Scientist: The target is the outer membrane lipoprotein Blc from Alphaproteobacteria.

Target sequence: MCLLFGALGLTACSSGHSKFSKLETVPNVDLQKYIGEWHEVARLDHWFQKGCVDSKATYSLREDGDIEVLNECRMKSENGKIKKATGRAWIVDSDTNAKLKVQFFLKSIKLSFLAGDYWIIALDDNYQYAMIGEESRKYLWILSREKNLPENTLNDLITKAERDGFPTQELLFD

Starting minibinder: DLDALGSPEDRRRLFNEFMREFRELERRDRRDDDDDEGMIPQMRQMGRQMGRRFRRMLKADAQ

Co-folded model of the target and the binder:
């Protein structure tokens, strides 16, 4: 947190980074290969208690070059209803294609004020799994083309997330 | 950042549009007991957070 001490007013505006090094992304993403359906294998999300299971995201290219986002989940029971949200994502780092913004409200106009960060911090060479985080380490997703993910791969991703400063003890699976 | 959103009048207009969209989604979610057009729970919390950010911005504009 930013702190003020004693008789001297001292302002620190970088307290959000003081605990961790900068979060690094993968060096390059081919968006054509990244498109399609991704199942959520694990998530770090303070709002998980709201009852979604079987979450998945489907990405497609828009005519303007941005990405159409369709998030779906089933409400808590296996007979639960499917809920959906549509969003818009765009690249903010064209050198890597690994840093995006995602916006779910007022999507006809790109407004970074209403967008969240989507940083691809791990990605399979064959685009079968990925891990997404953001600078504050509050949100993390482990995604896979299939509903399951080999245990060794999952453990390697969790180990990486822990090294990157994410609170992996709070991860929720499936 | 804030300047990218336009004038204070533009920012108030955007807030009104945002609130209209968010309340419409909430209304659909409540009406649709059976169905698929409802709001993902994470989106409801995101909408509330964005609404608070907008209100803080508009309060700063009034000062």
């Amino acid at each position: 947190m930013c702190l003020l001490f004693g008789a001297l007013g001292l302002t620190a505006c970088s307290s959000g980074h003081s605990k961790f090094s900068k979060l690094e992304t993968v060096p390059n993403v081919d968006l054509q290969k990244y498109i399609g359906e991704w199942h959520e294998v694990a998530r770090l999300d303070h709002w998980f208690q709201k009852g979604c299971v079987d979450s998945k995201a489907t990405y497609s290219l828009r005519e303007d070059g941005d990405i159409e986002v369709l998030n779906e989940c089933r409400m808590k029971s296996e007979n639960g209803k499917i809920k959906k949200a549509t969003g818009r994502a765009w690249i903010v780092d064209s050198d890597t294609n690994a840093k995006l913004k995602v916006q779910f409200f007022l999507k006809s106009i790109k407004l970074s004020f209403l967008a969240g960060d989507y940083w691809i911090i791990a990605l399979d060479d064959n685009y079968q799994y990925a891990m997404i985080g953001e600078e504050s380490r509050k949100y993390l997703w482990i995604l896979s083309r299939e509903k399951n993910l080999p245990e060794n791969t999952l453990n390697d991703l969790i180990t990486k997330a822990e090294r990157d400063g994410f609170p992996t003890q709070e991860l929720l699976f499936d | 950042d804030l300047d990218a959103l336009g004038s204070p009048e533009d920012r108030r207009r955007l807030f009104n549009e945002f609130m209209r969209e968010f309340r419409e989604l909430e209304r659909r979610d409540r009406r649709d007991d059976d169905d698929d057009e409802g709001m993902i729970p994470q989106m409801r919390q995101m909408g509330r957070q964005m609404g608070r950010r907008f209100r803080r911005m508009l309060k700063a504009d009034a000062q």

Every structure and binding outcome here is computed by a prediction model, not measured in a laboratory.

How does a candidate with the binder edits E17→L, E21→W and D34→E fare?

Colleague: It is predicted to bind far worse than the starting design, which stays the baseline. In helix 2, L17 and W21 lie against target F105, but tryptophan loses E21's hydrogen bond to the target's L106 backbone. The loop's E34 likewise trades a hydrogen bond to target K81 for simple contact. The binder shifts, taking its F22 and L25 off target F105, so the new hydrophobic contacts may come at the expense of existing ones.

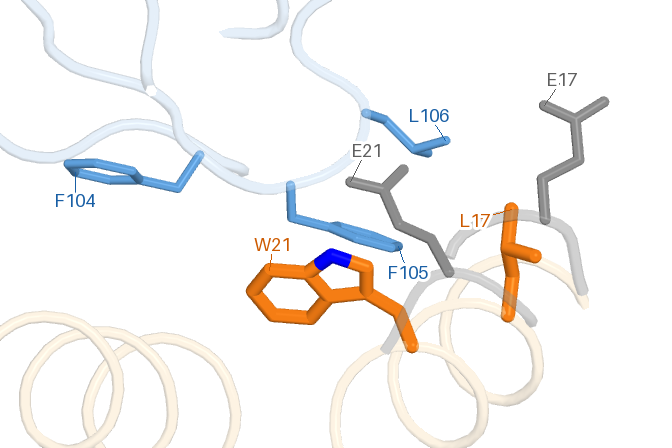
E21→W and E17→L beside target F104, F105 and L106, with old side chains gray, new ones orange and target residues blue. Each close-up shows one of several predicted models, with close polar atoms joined by dashes; the description keeps to bonds found in a majority of the models.

Scientist: What about M46→N, in helix 3?

Colleague: It is predicted to improve binding and becomes the baseline. Methionine rests against target F104 and F105. Asparagine keeps the F104 contact and hydrogen-bonds to the backbone of target V102 and F104, which suggests that this spot rewards a short polar side chain. The binder also repositions: its D36 and G38 pair backbone to backbone with target K84, while its D29 loses a salt bridge to target K83.

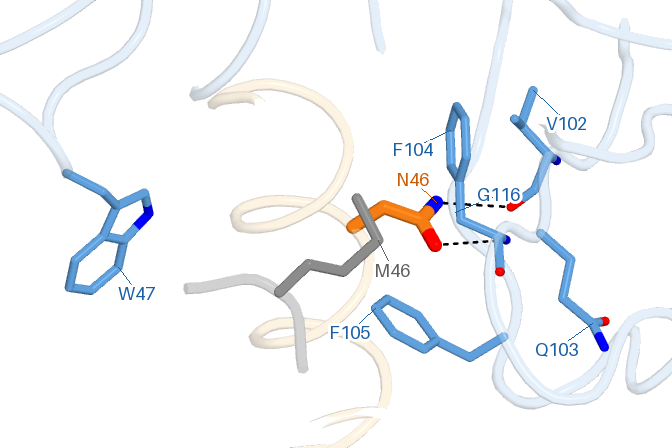
M46→N with target V102, Q103, F104 and F105.

Scientist: And F18→R, N46→I and R48→M together?

Colleague: That candidate scores far below the baseline, with no reliable placement on the target. Arginine puts a charge where F18 meets the hydrophobic target residues F105 and L106, and isoleucine cannot make N46's side-chain hydrogen bonds. Either could be costly, whereas R48 only grazes target W47.

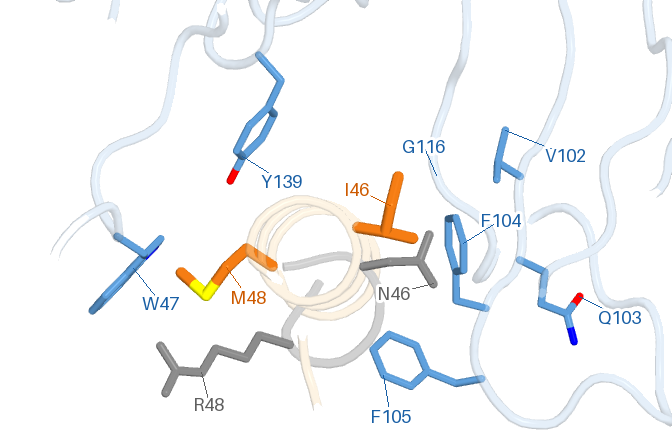
N46→I and R48→M near target W47, V102, F104 and F105.

Scientist: What does R52→F do in helix 3?

Colleague: It scores about level with the baseline and is not kept. Arginine only brushes target W47 and Y139, and phenylalanine finds no lasting contact, so little seems to be at stake.

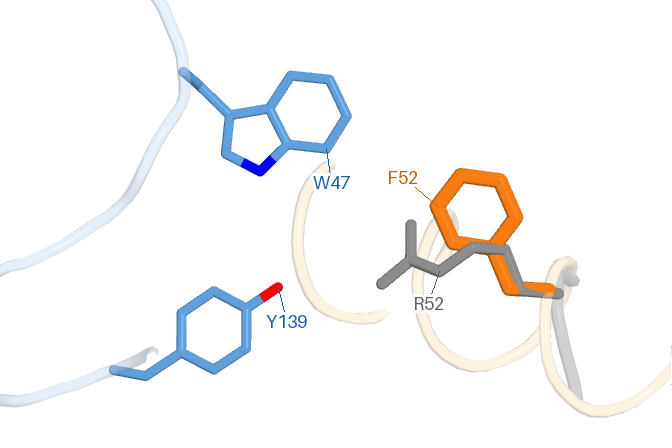
R52→F near target W47 and Y139.

Scientist: And R48→W, a turn earlier?

Colleague: Predicted binding is essentially unchanged, so the baseline stands. Tryptophan settles against target W47 and F48, where arginine hardly reaches. More aromatic contact does not necessarily make a better design.

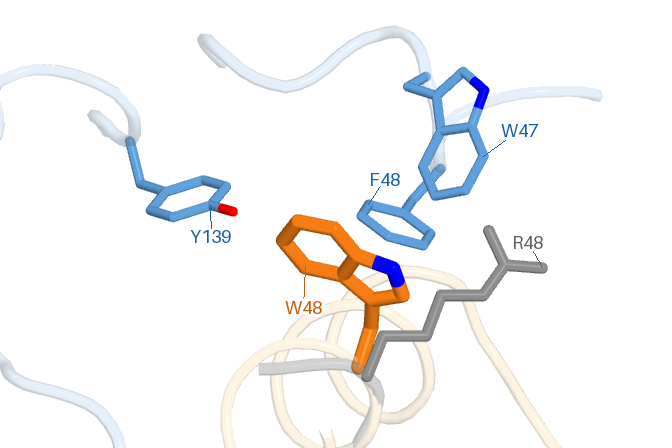
R48→W with target W47, F48 and Y139.

Scientist: How does F54→Y compare?

Colleague: It is computed to be strongly unfavorable, and the binding arrangement becomes uncertain. In helix 3, F54 sits against target L106 and L114. Tyrosine adds only a hydroxyl, which plausibly lacks room or a hydrogen-bond partner among these leucines.

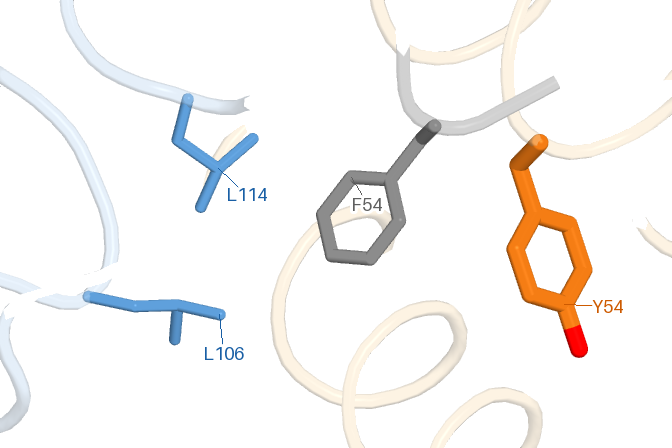
F54→Y beside target L106 and L114.

Scientist: What happens with G47→A in the same helix?

Colleague: It is predicted to impair binding. Alanine presses on target F105, which glycine scarcely touches, but binder M50 loses target L106. Although alanine generally stabilizes helices, even a methyl group may hinder close approach here.

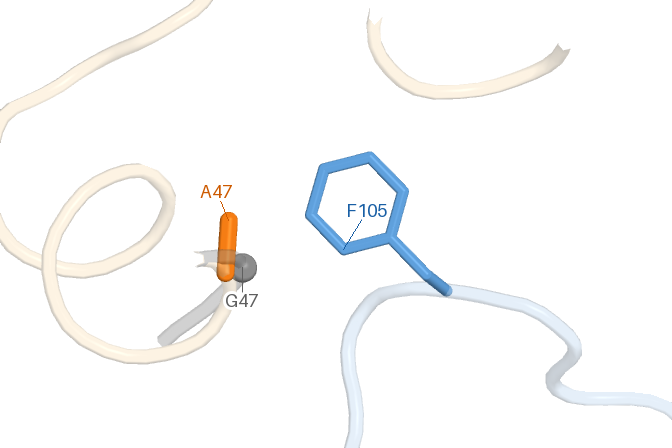
G47→A beside target F105.

Scientist: What about F18→I, M43→F and R53→S?

Colleague: The candidate is far inferior by the score, and its position is unresolved. Serine cannot reproduce R53's salt bridge to target D117 and is probably too short for its hydrogen bond to the target's A115 backbone. The other edits reshape side chains that flank target F105, so the blame cannot be assigned.

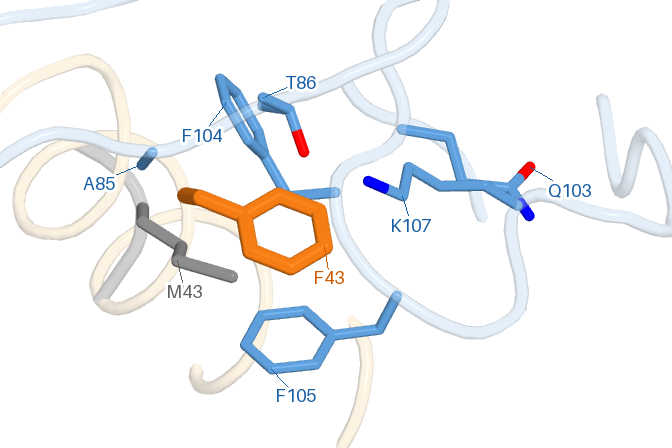
M43→F, with the variant overlaid on the baseline's pose, near target A85, F104 and F105.

Scientist: And L14→Y, G47→Q and R53→H?

Colleague: Together they are predicted to bind much worse. In helix 2, position 14 moves from target L106 to I109. Q47 contacts target F105, while binder F22 loses it. H53 still touches target L114 but gives up arginine's bonds to target A115 and D117. Crowding and lost polar contacts may both contribute.

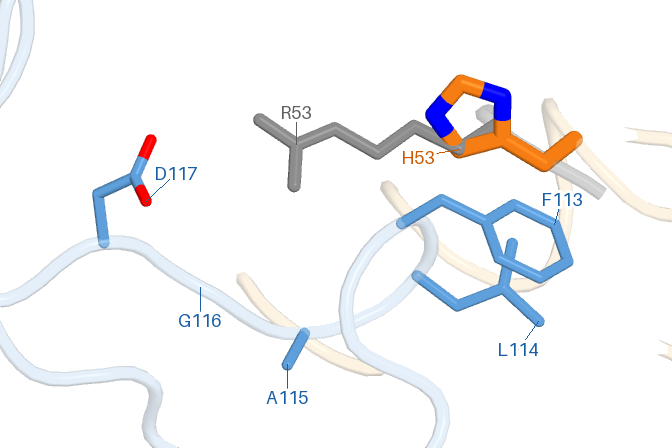
R53→H with target L114, A115 and D117.

Scientist: How do D36→Y, M43→W and M50→W fare?

Colleague: They score far below the baseline, with no dependable model of the complex. Tyrosine removes the loop charge that pairs with target K84. In helix 3, M43 fits against target A85, F104 and F105, and M50 against target Q103, L106, L111 and L114. Rigid tryptophans may not fit where flexible methionines do.

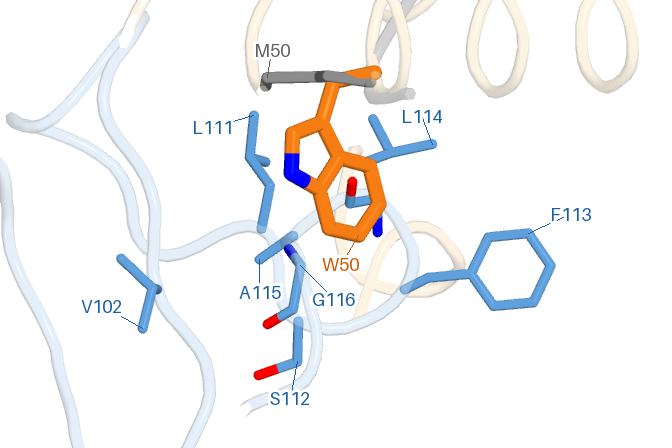
M50→W, with the variant overlaid on the baseline's pose, near target L111, F113 and L114.

Scientist: What does D29→F do in helix 2?

Colleague: It is predicted to impair binding severely, leaving the placement in doubt. D29 has no persistent target contact in this baseline, so the contacts do not explain the result.

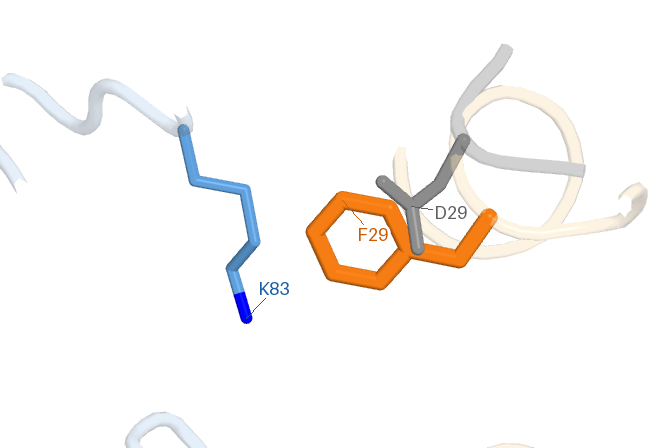
D29→F near target K83.

Scientist: And R44→L, Q45→N and G47→A, all in helix 3?

Colleague: That combination is computed to be highly unfavorable and yields no trustworthy arrangement. R44 has no stable target contact to lose, while Q45 leans on target Y139. G47→A is unfavorable alone, but the larger drop here suggests the other edits add to it.

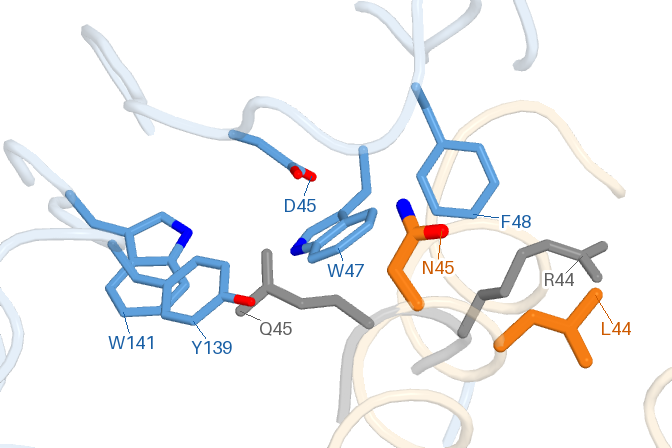
Q45→N and R44→L, with the variant overlaid on the baseline's pose, near target W47, F48 and Y139.

Scientist: What about E21→D, D29→E and R44→H?

Colleague: The candidate is predicted to bind far worse, without a clear position on the target. Aspartate keeps E21's charge but may be too short to reach the target's L106 backbone. Neither D29 nor R44 holds the target steadily, though D29→F shows that such positions can still matter.

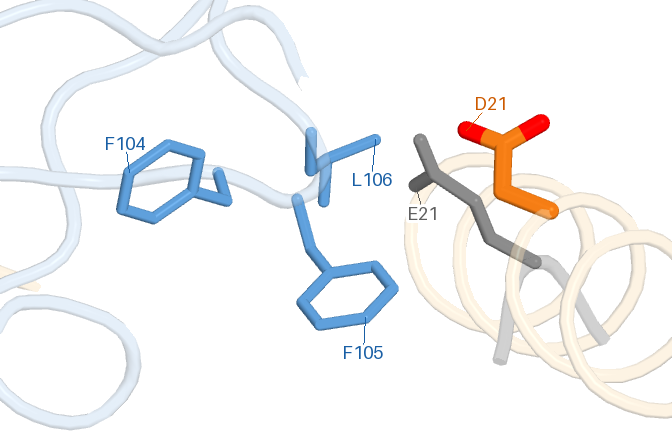
E21→D with target F104, F105 and L106.

Scientist: How does D33→E in the loop compare?

Colleague: It scores about the same and is not adopted. D33's backbone hydrogen bond to target K81 gives way to glancing contact with target K81 and K83, so that bond appears dispensable.

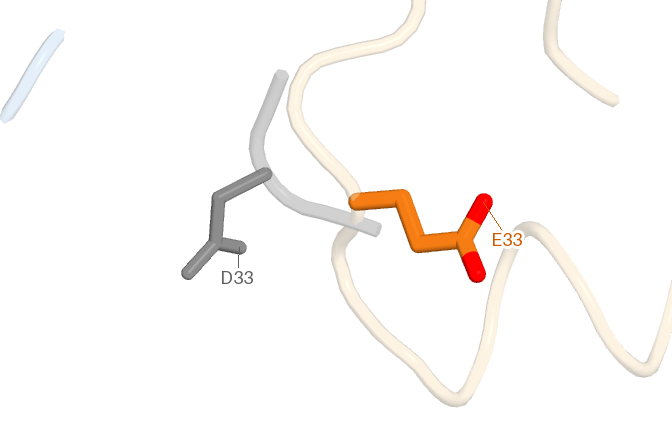
D33→E, with the old binder overlaid on the new pose and no target residue close enough to draw.

Scientist: And E17→S, M43→W and R44→M?

Colleague: They are much inferior by the score, and the complex is poorly defined. Serine shortens a side chain lying on target L106, and tryptophan again adds bulk beside target F104 and F105. Every aromatic replacement of M43 has fared badly, although always alongside other edits.

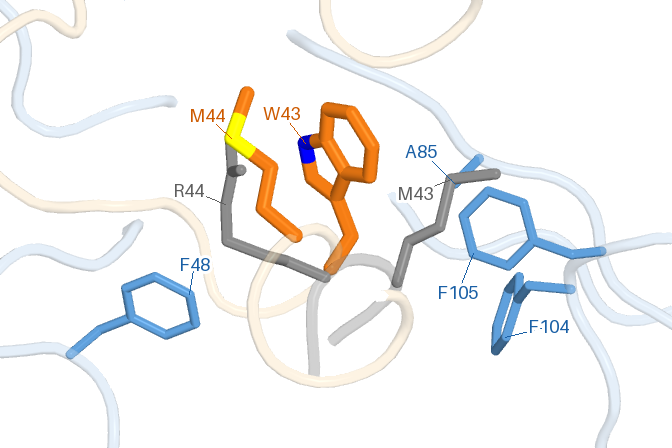
M43→W and R44→M, with the variant overlaid on the baseline's pose, near target A85, F104 and F105.

Scientist: What happens with L2→D, I40→T and Q45→A?

Colleague: This candidate is predicted to bind better and becomes the baseline, keeping N46. In helix 1, D2 retains leucine's contact with target F113, and A45 retains glutamine's with target Y139. The loop's T40 stays on target N71 and A85 but exchanges target C73 and K83 for E72 and K84, polar surroundings that may suit threonine.

Elsewhere, binder D29 regains its salt bridge to target K83, Q42 meets target F104, and R48 hydrogen-bonds to the target's W47 backbone, though M50 loses target L106. The smaller side chains may let the binder seat better, but no single edit can be credited.

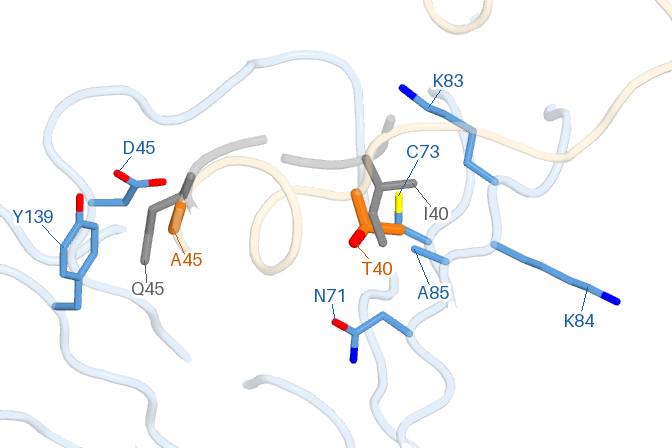
I40→T and Q45→A with target N71, K84, A85 and Y139.

Scientist: What about F22→Y, E37→D and M57→L?

Colleague: Predicted binding hardly changes, and the baseline stays. Y22 keeps phenylalanine's contact with target F105, so a hydroxyl seems tolerated here, unlike at position 54. D37 skims target K84 as glutamate does, and L57 touches target L114 more lightly than methionine.

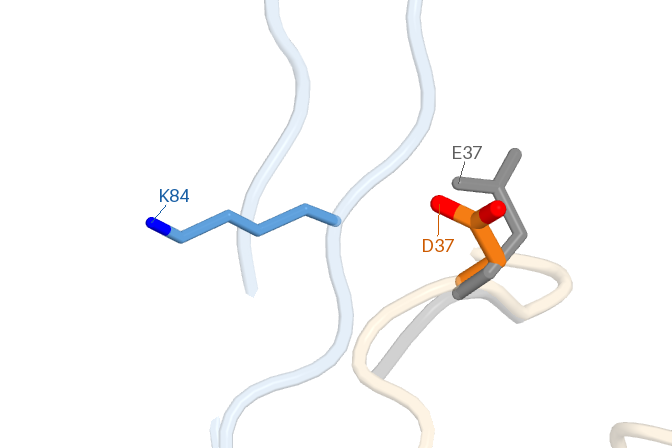
E37→D near target K84.

Scientist: And E21→Q, D32→G and Q49→E?

Colleague: The result is computed to be roughly neutral, so these edits are not kept. Q21 preserves the hydrogen bond to the target's L106 backbone, suggesting that reach and polarity matter more than charge. G32 only grazes target K81. E49 swaps contact with target Y139 for a salt bridge to target K138, perhaps offset as binder R48 and R52 lose hydrogen bonds to target W47 and Y139.

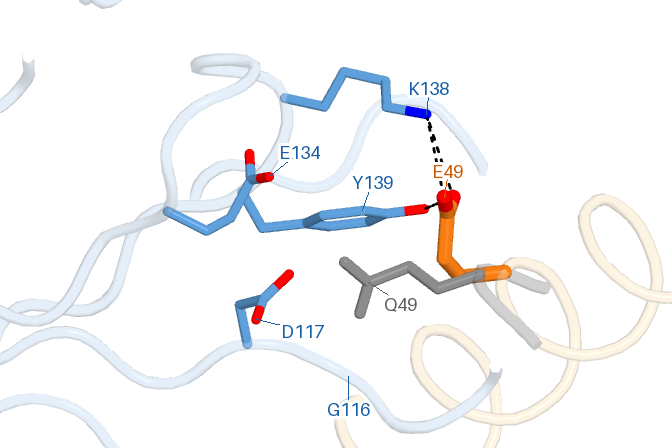
Q49→E with target K138 and Y139.

Scientist: Which design comes out best overall?

Colleague: The one carrying L2→D, I40→T, Q45→A and M46→N. It is predicted to bind better than the starting design, with a confidently modelled interface.

Final sequence: DDDALGSPEDRRRLFNEFMREFRELERRDRRDDDDDEGMTPQMRANGRQMGRRFRRMLKADAQ

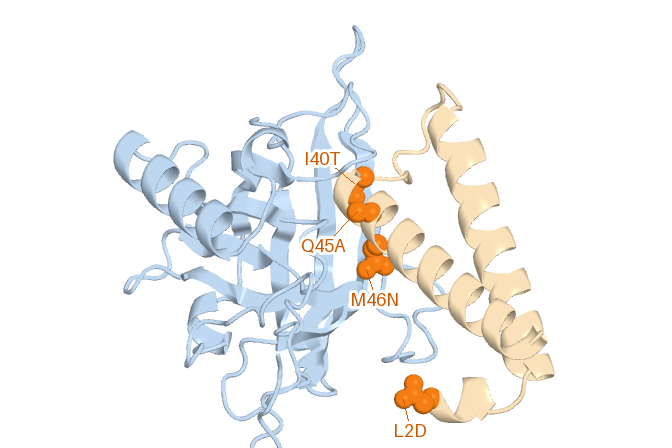
The whole final complex, with the target pale blue, the binder pale orange and side chains that differ from the start as orange spheres.

Scientist: What does this target want from a binder?

Colleague: The predictions favor a close hydrophobic fit around the target's F104, F105, L106 and L114, supplied by binder F18, F22, L25, M43, M50 and F54, with glycine at 47 apparently leaving room.

They also favor polar groups that reach the target's backbone: asparagine at binder position 46 for target V102 and F104, glutamate or glutamine at 21 for target L106, and arginine at 53 for target A115 and the charged D117. The binder's loop pairs with the backbone of target K84, with T40 alongside, and binder D29 pairs with target K83. Of these, only N46 is shown to help by an isolated edit.

The predictions argue against tyrosine at binder position 54, phenylalanine at 29, a side chain at 47 and, less certainly, aromatic bulk at 43 or 50. Aromatics at 48 or 52 bring no predicted gain.